# Editing a Minibinder Against a Bacteroidota Iron Chaperone

Our target was an iron chaperone from Bacteroidota.

Target sequence: MNKTYKTIDEYIDLQEPRVRSVLERVRKAISKAAPNATETISYAMPTFKYYGYLVHFAVFKNHIGLYPSPDVIVAFEEELKEYKTSKKAVQFLLHKPIPYDLIANITKFRVKQNYDKAKKI

Starting binder sequence: QNLSKKILEKIEMVVDMFKDGDFDSIEEVFNFLYQVMKEDNESKKEIRKAFKRLAKLIGEDDVEKYFKIID

Predicted complex (target, then binder):
Amino acid sequence: MNKTYKTIDEYIDLQEPRVRSVLERVRKAISKAAPNATETISYAMPTFKYYGYLVHFAVFKNHIGLYPSPDVIVAFEEELKEYKTSKKAVQFLLHKPIPYDLIANITKFRVKQNYDKAKKI
Amino acid sequence: QNLSKKILEKIEMVVDMFKDGDFDSIEEVFNFLYQVMKEDNESKKEIRKAFKRLAKLIGEDDVEKYFKIID
Repeated sequence: MNKTYKTIDEYIDLQEPRVRSVLERVRKAISKAAPNATETISYAMPTFKYYGYLVHFAVFKNHIGLYPSPDVIVAFEEELKEYKTSKKAVQFLLHKPIPYDLIANITKFRVKQNYDKAKKI
Repeated sequence: QNLSKKILEKIEMVVDMFKDGDFDSIEEVFNFLYQVMKEDNESKKEIRKAFKRLAKLIGEDDVEKYFKIID
């Protein structure tokens, strides 16, 4: 694959049709939770920024990857126990319901973290 | 050898994704790093350096077979 993505619109448009709706709903859950965040592409992934990186997400063959931060994985341990997680990431399988409300709550937590960090200079 | 802090962060992200099982093959791992570096218009020379570093970090013995992605 030799093409780079310039926008989240472009990223989604280049995916298989079957995942575009899920990707738009993930995007919408994040944007509504972070109304002051900006969209970009970073790490070849859809990215939201608000006083720095907020969250990244991407689609893979069988899952959505959400990359919200190590602090989220710890803070949301109970809510994330049904999902595969690592230090920095959580996976949502495409053949199971995507937890859009959880993604929104994670985003709100990240908004507060970035805001609070930016104001402690 | 000298890789910028920003390139090292990209490599670390790709390594973490590899360990998480995000990729179906080793070639896909290198394709992804290529994509991430082309996003920032990195030179072929810098991408080869990054591929060598990535190969070492994931235990890939023959990085040169993936240089075709760059060339």

Every structure and binding outcome here came from computation, and none was measured.

## 1. Mutant E12Q/Q35E

Let's begin with E12Q/Q35E: against the parent sequence, predicted binding was weaker. The binder's E12 had formed a salt bridge with target K88, and its Q35 had hydrogen-bonded to the backbone of target K3. The mutant could not be placed reliably. Losing the charge pair may have mattered, but we couldn't separate the edits, and both were dropped.

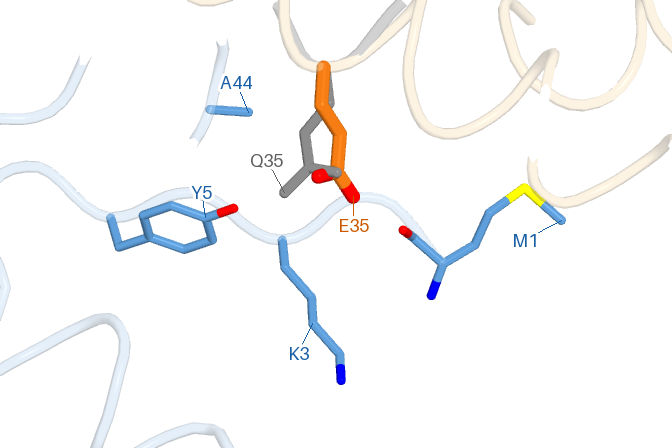
Binder edit Q35E, with the old side chain gray, the new one orange, and target M1, K3, Y5 and A44 blue. Only one of the repeated predictions is pictured each time, with dashes for its possible hydrogen bonds; some don't hold up in repeat predictions, and the text doesn't count them.

## 2. Mutant D16V/E39D

For D16V/E39D, predicted affinity fell. Binder D16 had also paired with target K88, while binder E39 had lain against target I41 and S42 and hydrogen-bonded to the backbone of Y43 and A44. Valine has no charge and aspartate has less reach, so either edit could have hurt, but no dependable structure emerged. The parent sequence stayed.

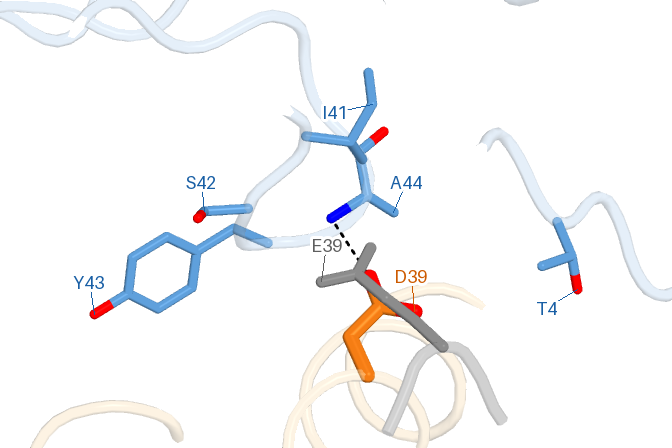
Binder edit E39D near target I41, S42, Y43 and A44.

## 3. Mutant D24Q/E39A

With D24Q/E39A, the binder was expected to bind worse. Its loop residue D24 had only grazed target K61, whereas alanine removed most of the well-connected E39 side chain. That made E39A the likelier cause, although the mutant's placement was uncertain and neither edit was isolated. Neither was kept.

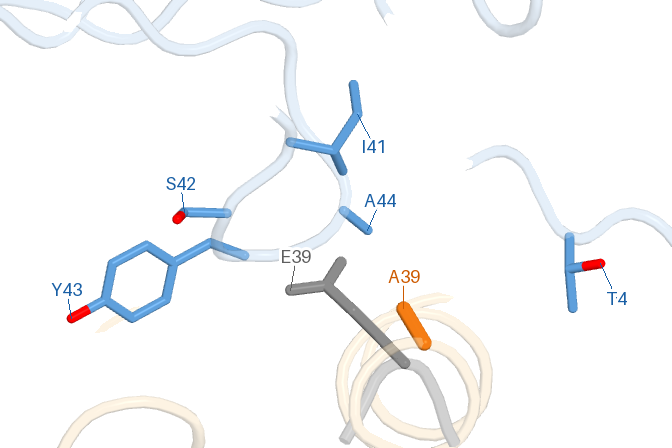
Binder edit E39A beside target I41, S42, Y43 and A44.

## 4. Mutant K38V

The binder was next altered by K38V, and its modelled grip stayed about as it was. On helix 2, lysine had scarcely reached target T4, and valine settled against it. Notice that closer contact brought no clear benefit here. The parent sequence kept K38.

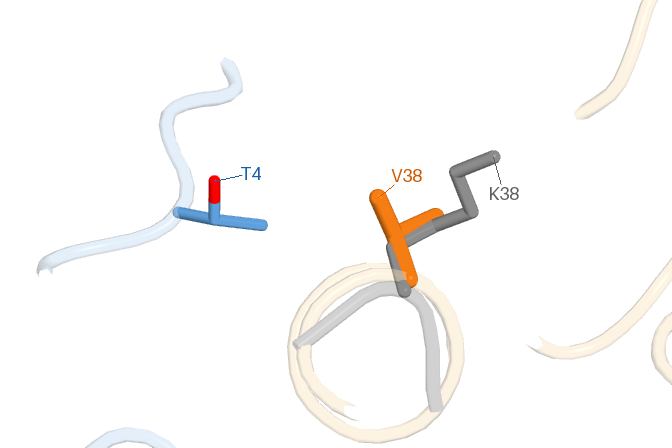
Binder edit K38V next to target T4.

## 5. Mutant M13F/M17Y

For M13F/M17Y, the computation gave far weaker binding. On binder helix 1, M13 had rested against target Y43 and Y67, and M17 against target F60 and Y67. Methionine can bend to fit between aromatic rings, and stiffer, bulkier replacements perhaps could not. No trustworthy arrangement was found to check that idea, and the pair was discarded.

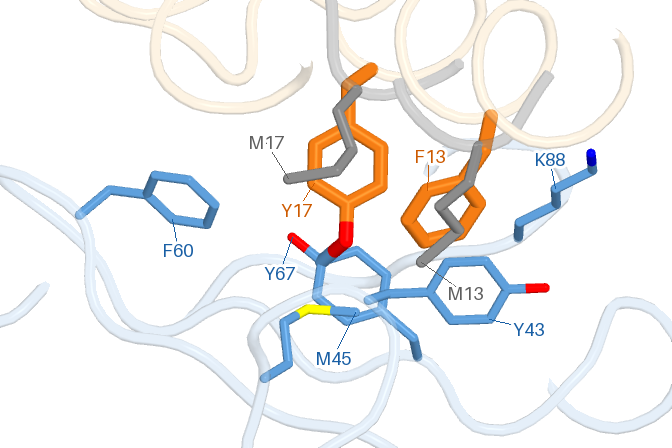
Binder edits M13F/M17Y among target Y43, M45, F60 and Y67.

## 6. Mutant E39I

After E39I, predicted binding improved. Glutamate's hydrogen bonds to the target backbone disappeared, and isoleucine nestled among target T4, Y5, I41 and A44. Elsewhere, binder D22 gained packing against target H63, and binder K38 against target T4.

Why might giving up hydrogen bonds help? Burying a carboxylate means stripping away its water, and this largely nonpolar patch probably suited a hydrocarbon better. E39I entered the parent sequence.

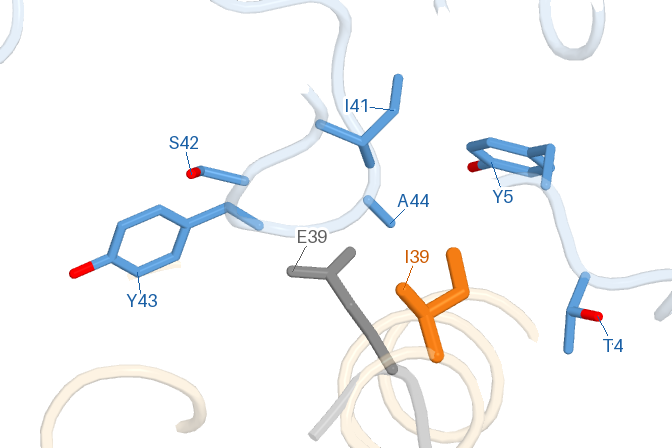
Binder edit E39I amid target T4, Y5, I41 and A44.

## 7. Mutant G21S

Set against the parent sequence, G21S was far weaker in predicted binding. This loop glycine had brushed target H63, K84 and Q91. Serine brushed only K84, and binder K38 lost its packing with target T4. Such small changes hardly explained the drop. Perhaps the loop needed a backbone shape that glycine adopts more easily. G21 stayed.

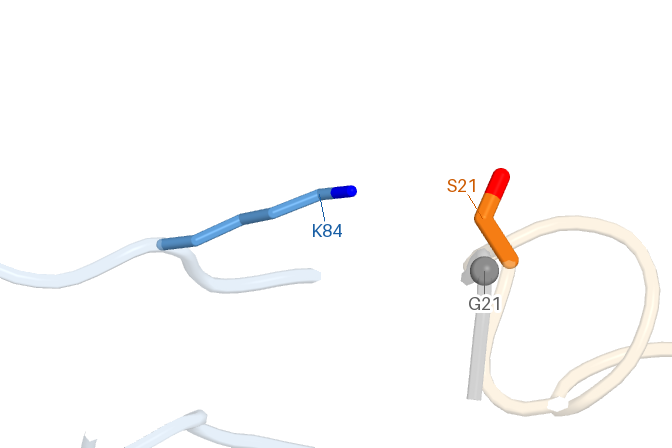
Binder edit G21S near target K84.

## 8. Mutant M13L/D16M

For M13L/D16M, computed affinity declined. At binder position 13, leucine still met target Y43 but no longer Y67. At position 16, methionine lay along target K88 without the salt bridge. Either the shorter reach or the missing charge could have been responsible, and neither edit went forward.

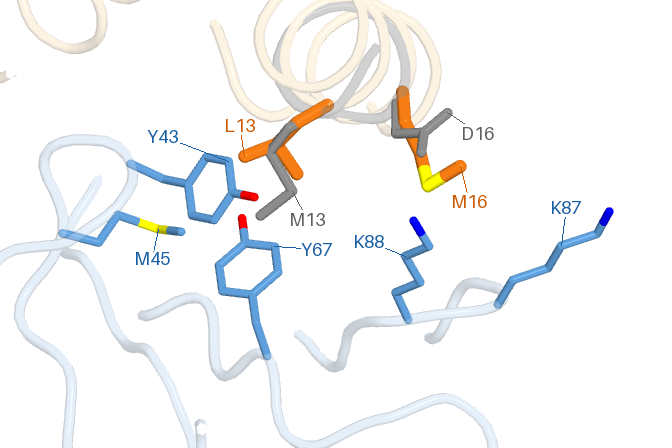
Binder edits M13L/D16M with target Y43, Y67 and K88.

## 9. Mutant F32Y

Once F32Y was made, the binder was predicted to bind better. The ring still sat against target A44, and its new hydroxyl hydrogen-bonded to the backbone of target Y43. Binder M13 also gained target M45, while packing lapsed between binder D22 and target H63, and between binder V36 and target A44. The likely advantage was a polar bond added without sacrificing the ring's fit. F32Y joined E39I in the parent sequence.

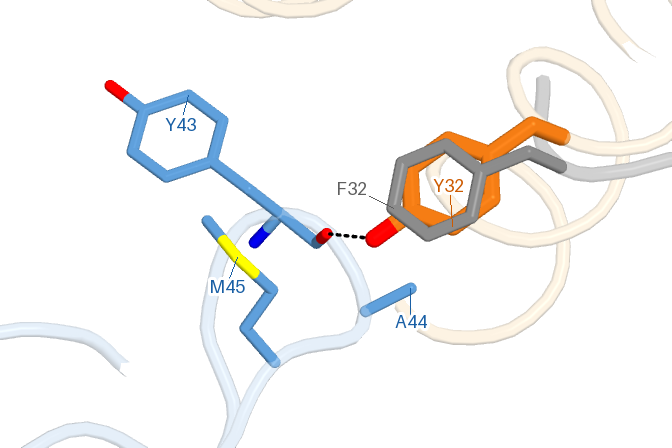
Binder edit F32Y beside target Y43, A44 and M45.

## 10. Mutant M17Y

The binder then received M17Y alone, and its predicted grip loosened greatly. Methionine had leaned on target F60, and with tyrosine the complex could not be modelled with confidence. Recall M13F/M17Y: here, on a newer parent sequence, M17Y was damaging by itself, plausibly through crowding. That left the effect of M13F unknown. M17 was retained.

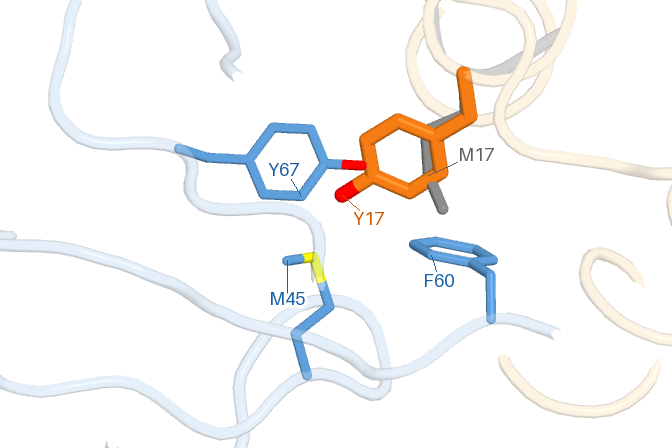
Binder edit M17Y among target M45, F60 and Y67.

## 11. Mutant D20E

After D20E, modelled binding was sharply reduced. Glutamate preserved aspartate's hydrogen bond to target S86 and even added packing there, while binder I39 lost a backbone hydrogen bond to target K6. The local contacts didn't account for so large a loss, though the longer side chain may have nudged the whole binder. The parent sequence kept D20.

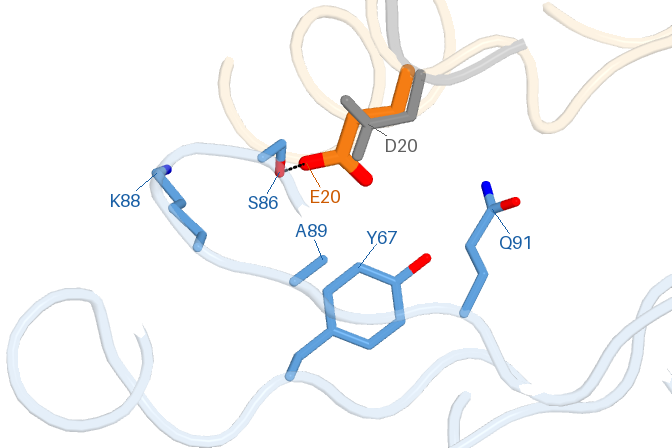
Binder edit D20E near target S86, K88, A89 and Q91.

## 12. Mutant V36F

For V36F, the computation gave essentially unaltered binding. Valine had touched target Y43, and phenylalanine reached A44 too. Binder M17 gained target M45, and binder G21 and D22 gained backbone hydrogen bonds to target Q91 and H63. However, binder K10, M13 and D16 lost packing with target Y43, M45 and K88, respectively. Gains and losses apparently cancelled, and V36 stayed.

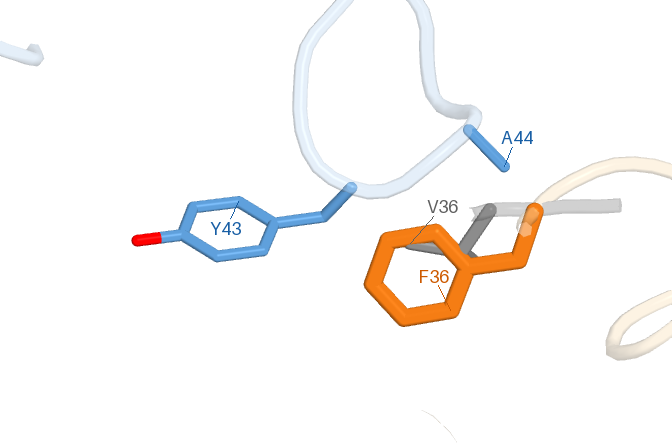
Binder edit V36F next to target Y43 and A44.

## 13. Mutant I69L

Compared with the parent sequence, I69L was roughly equivalent in predicted binding. Out on helix 4, both side chains merely skimmed target N2. A similar residue at the rim presumably changed little that the target encountered, and the edit was not adopted.

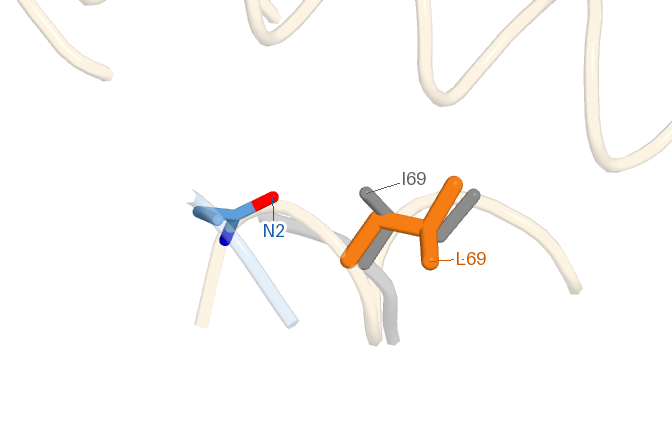
Binder edit I69L near target N2.

## 14. Mutant Y34W/Q35K

For Y34W/Q35K, predicted affinity rose. On helix 2, Y34 had contacted target N2, and the broader tryptophan covered T4 as well. Binder K35 gave up glutamine's hydrogen bond to the backbone of target K3, but kept contact with Y5 and added A44. Binder I39 also regained packing against target I41.

The larger ring and lysine's long carbon stem may both have improved the fit near the target's N-terminus, but we couldn't credit either alone. Both entered the parent sequence.

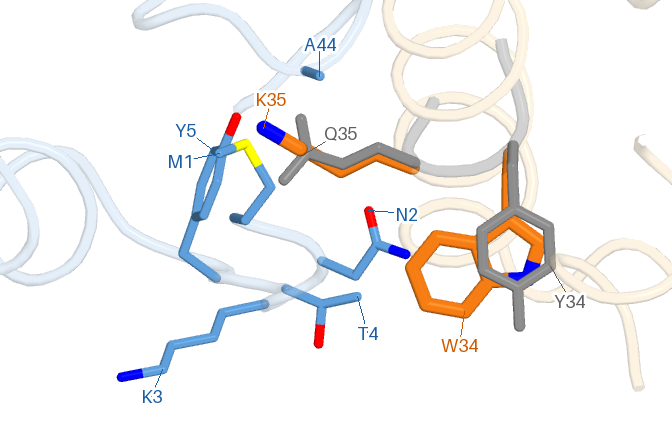
Binder edits Y34W/Q35K with target N2, K3, T4, Y5 and A44.

## 15. Mutant I39E

With I39E, the binder was expected to bind worse. Glutamate hydrogen-bonded to the backbone of target S42, Y43 and A44 and lay against I41 and S42, but surrendered isoleucine's packing with T4, Y5 and A44. Binder K35 also lost target Y5 and A44, and binder K10 lost target Y43. This reversal supported our earlier inference that nonpolar packing was worth more here than hydrogen bonds. I39 remained.

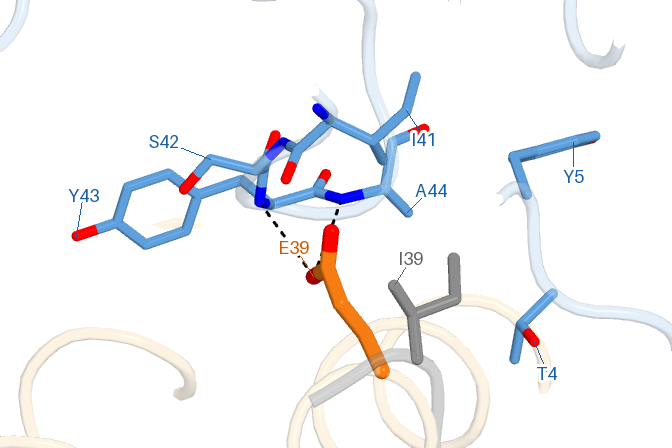
Binder edit I39E amid target T4, Y5, I41, S42, Y43 and A44.

## 16. Mutant E9R/K49A

The binder was altered by E9R/K49A, leaving its computed grip much as before. Position 9 only glanced off target Y43 with either charge, and position 49, on helix 3, made no lasting contact before or after. Binder Y32 lost packing with target Y43, at no evident cost. Both edited sites seemed peripheral, and the parent sequence stood.

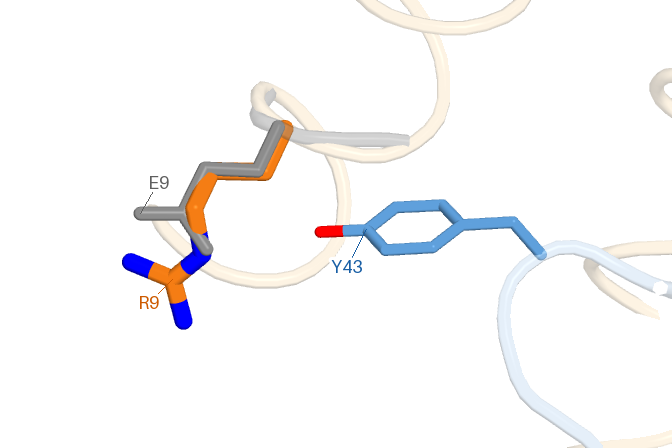
Binder edit E9R beside target Y43.

## What the target wanted

The best design carried F32Y/Y34W/Q35K/E39I. It was predicted to bind far better than the start, and its interface was modelled with confidence.

Final binder sequence: QNLSKKILEKIEMVVDMFKDGDFDSIEEVFNYLWKVMKIDNESKKEIRKAFKRLAKLIGEDDVEKYFKIID

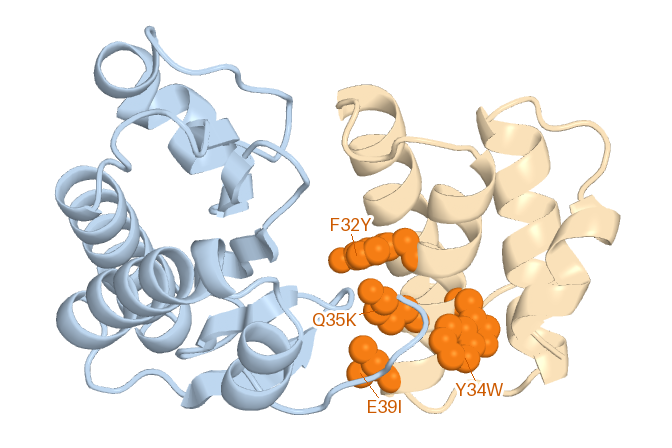
The final complex, with the target pale blue, the binder pale orange, and side chains that differ from the start as orange spheres.

So what did the predictions favor? The gains came on binder helix 2. Position 39 preferred nonpolar isoleucine against target T4, Y5, I41 and A44, and position 32 preferred tyrosine, whose hydroxyl reached the backbone of target Y43. Binder W34 and K35 were favored as a pair, spreading over the target's N-terminal residues and A44.

On helix 1 and the following loop, the predictions favored what was already there. That meant flexible methionines at 13 and 17 against the target's aromatic rings, acids at 12 and 16 facing target K87 and K88, a short aspartate at 20 for target S86, and glycine at 21. The evidence for positions 12, 13 and 16 came only from paired edits, and binder D22, which hydrogen-bonded to target H63 and Y67, was never varied.

Above all, the predictions argued against tyrosine at binder position 17, a longer acid at 20 and serine at 21, and they also disfavored trading the nonpolar packing at 39 for a glutamate's hydrogen bonds.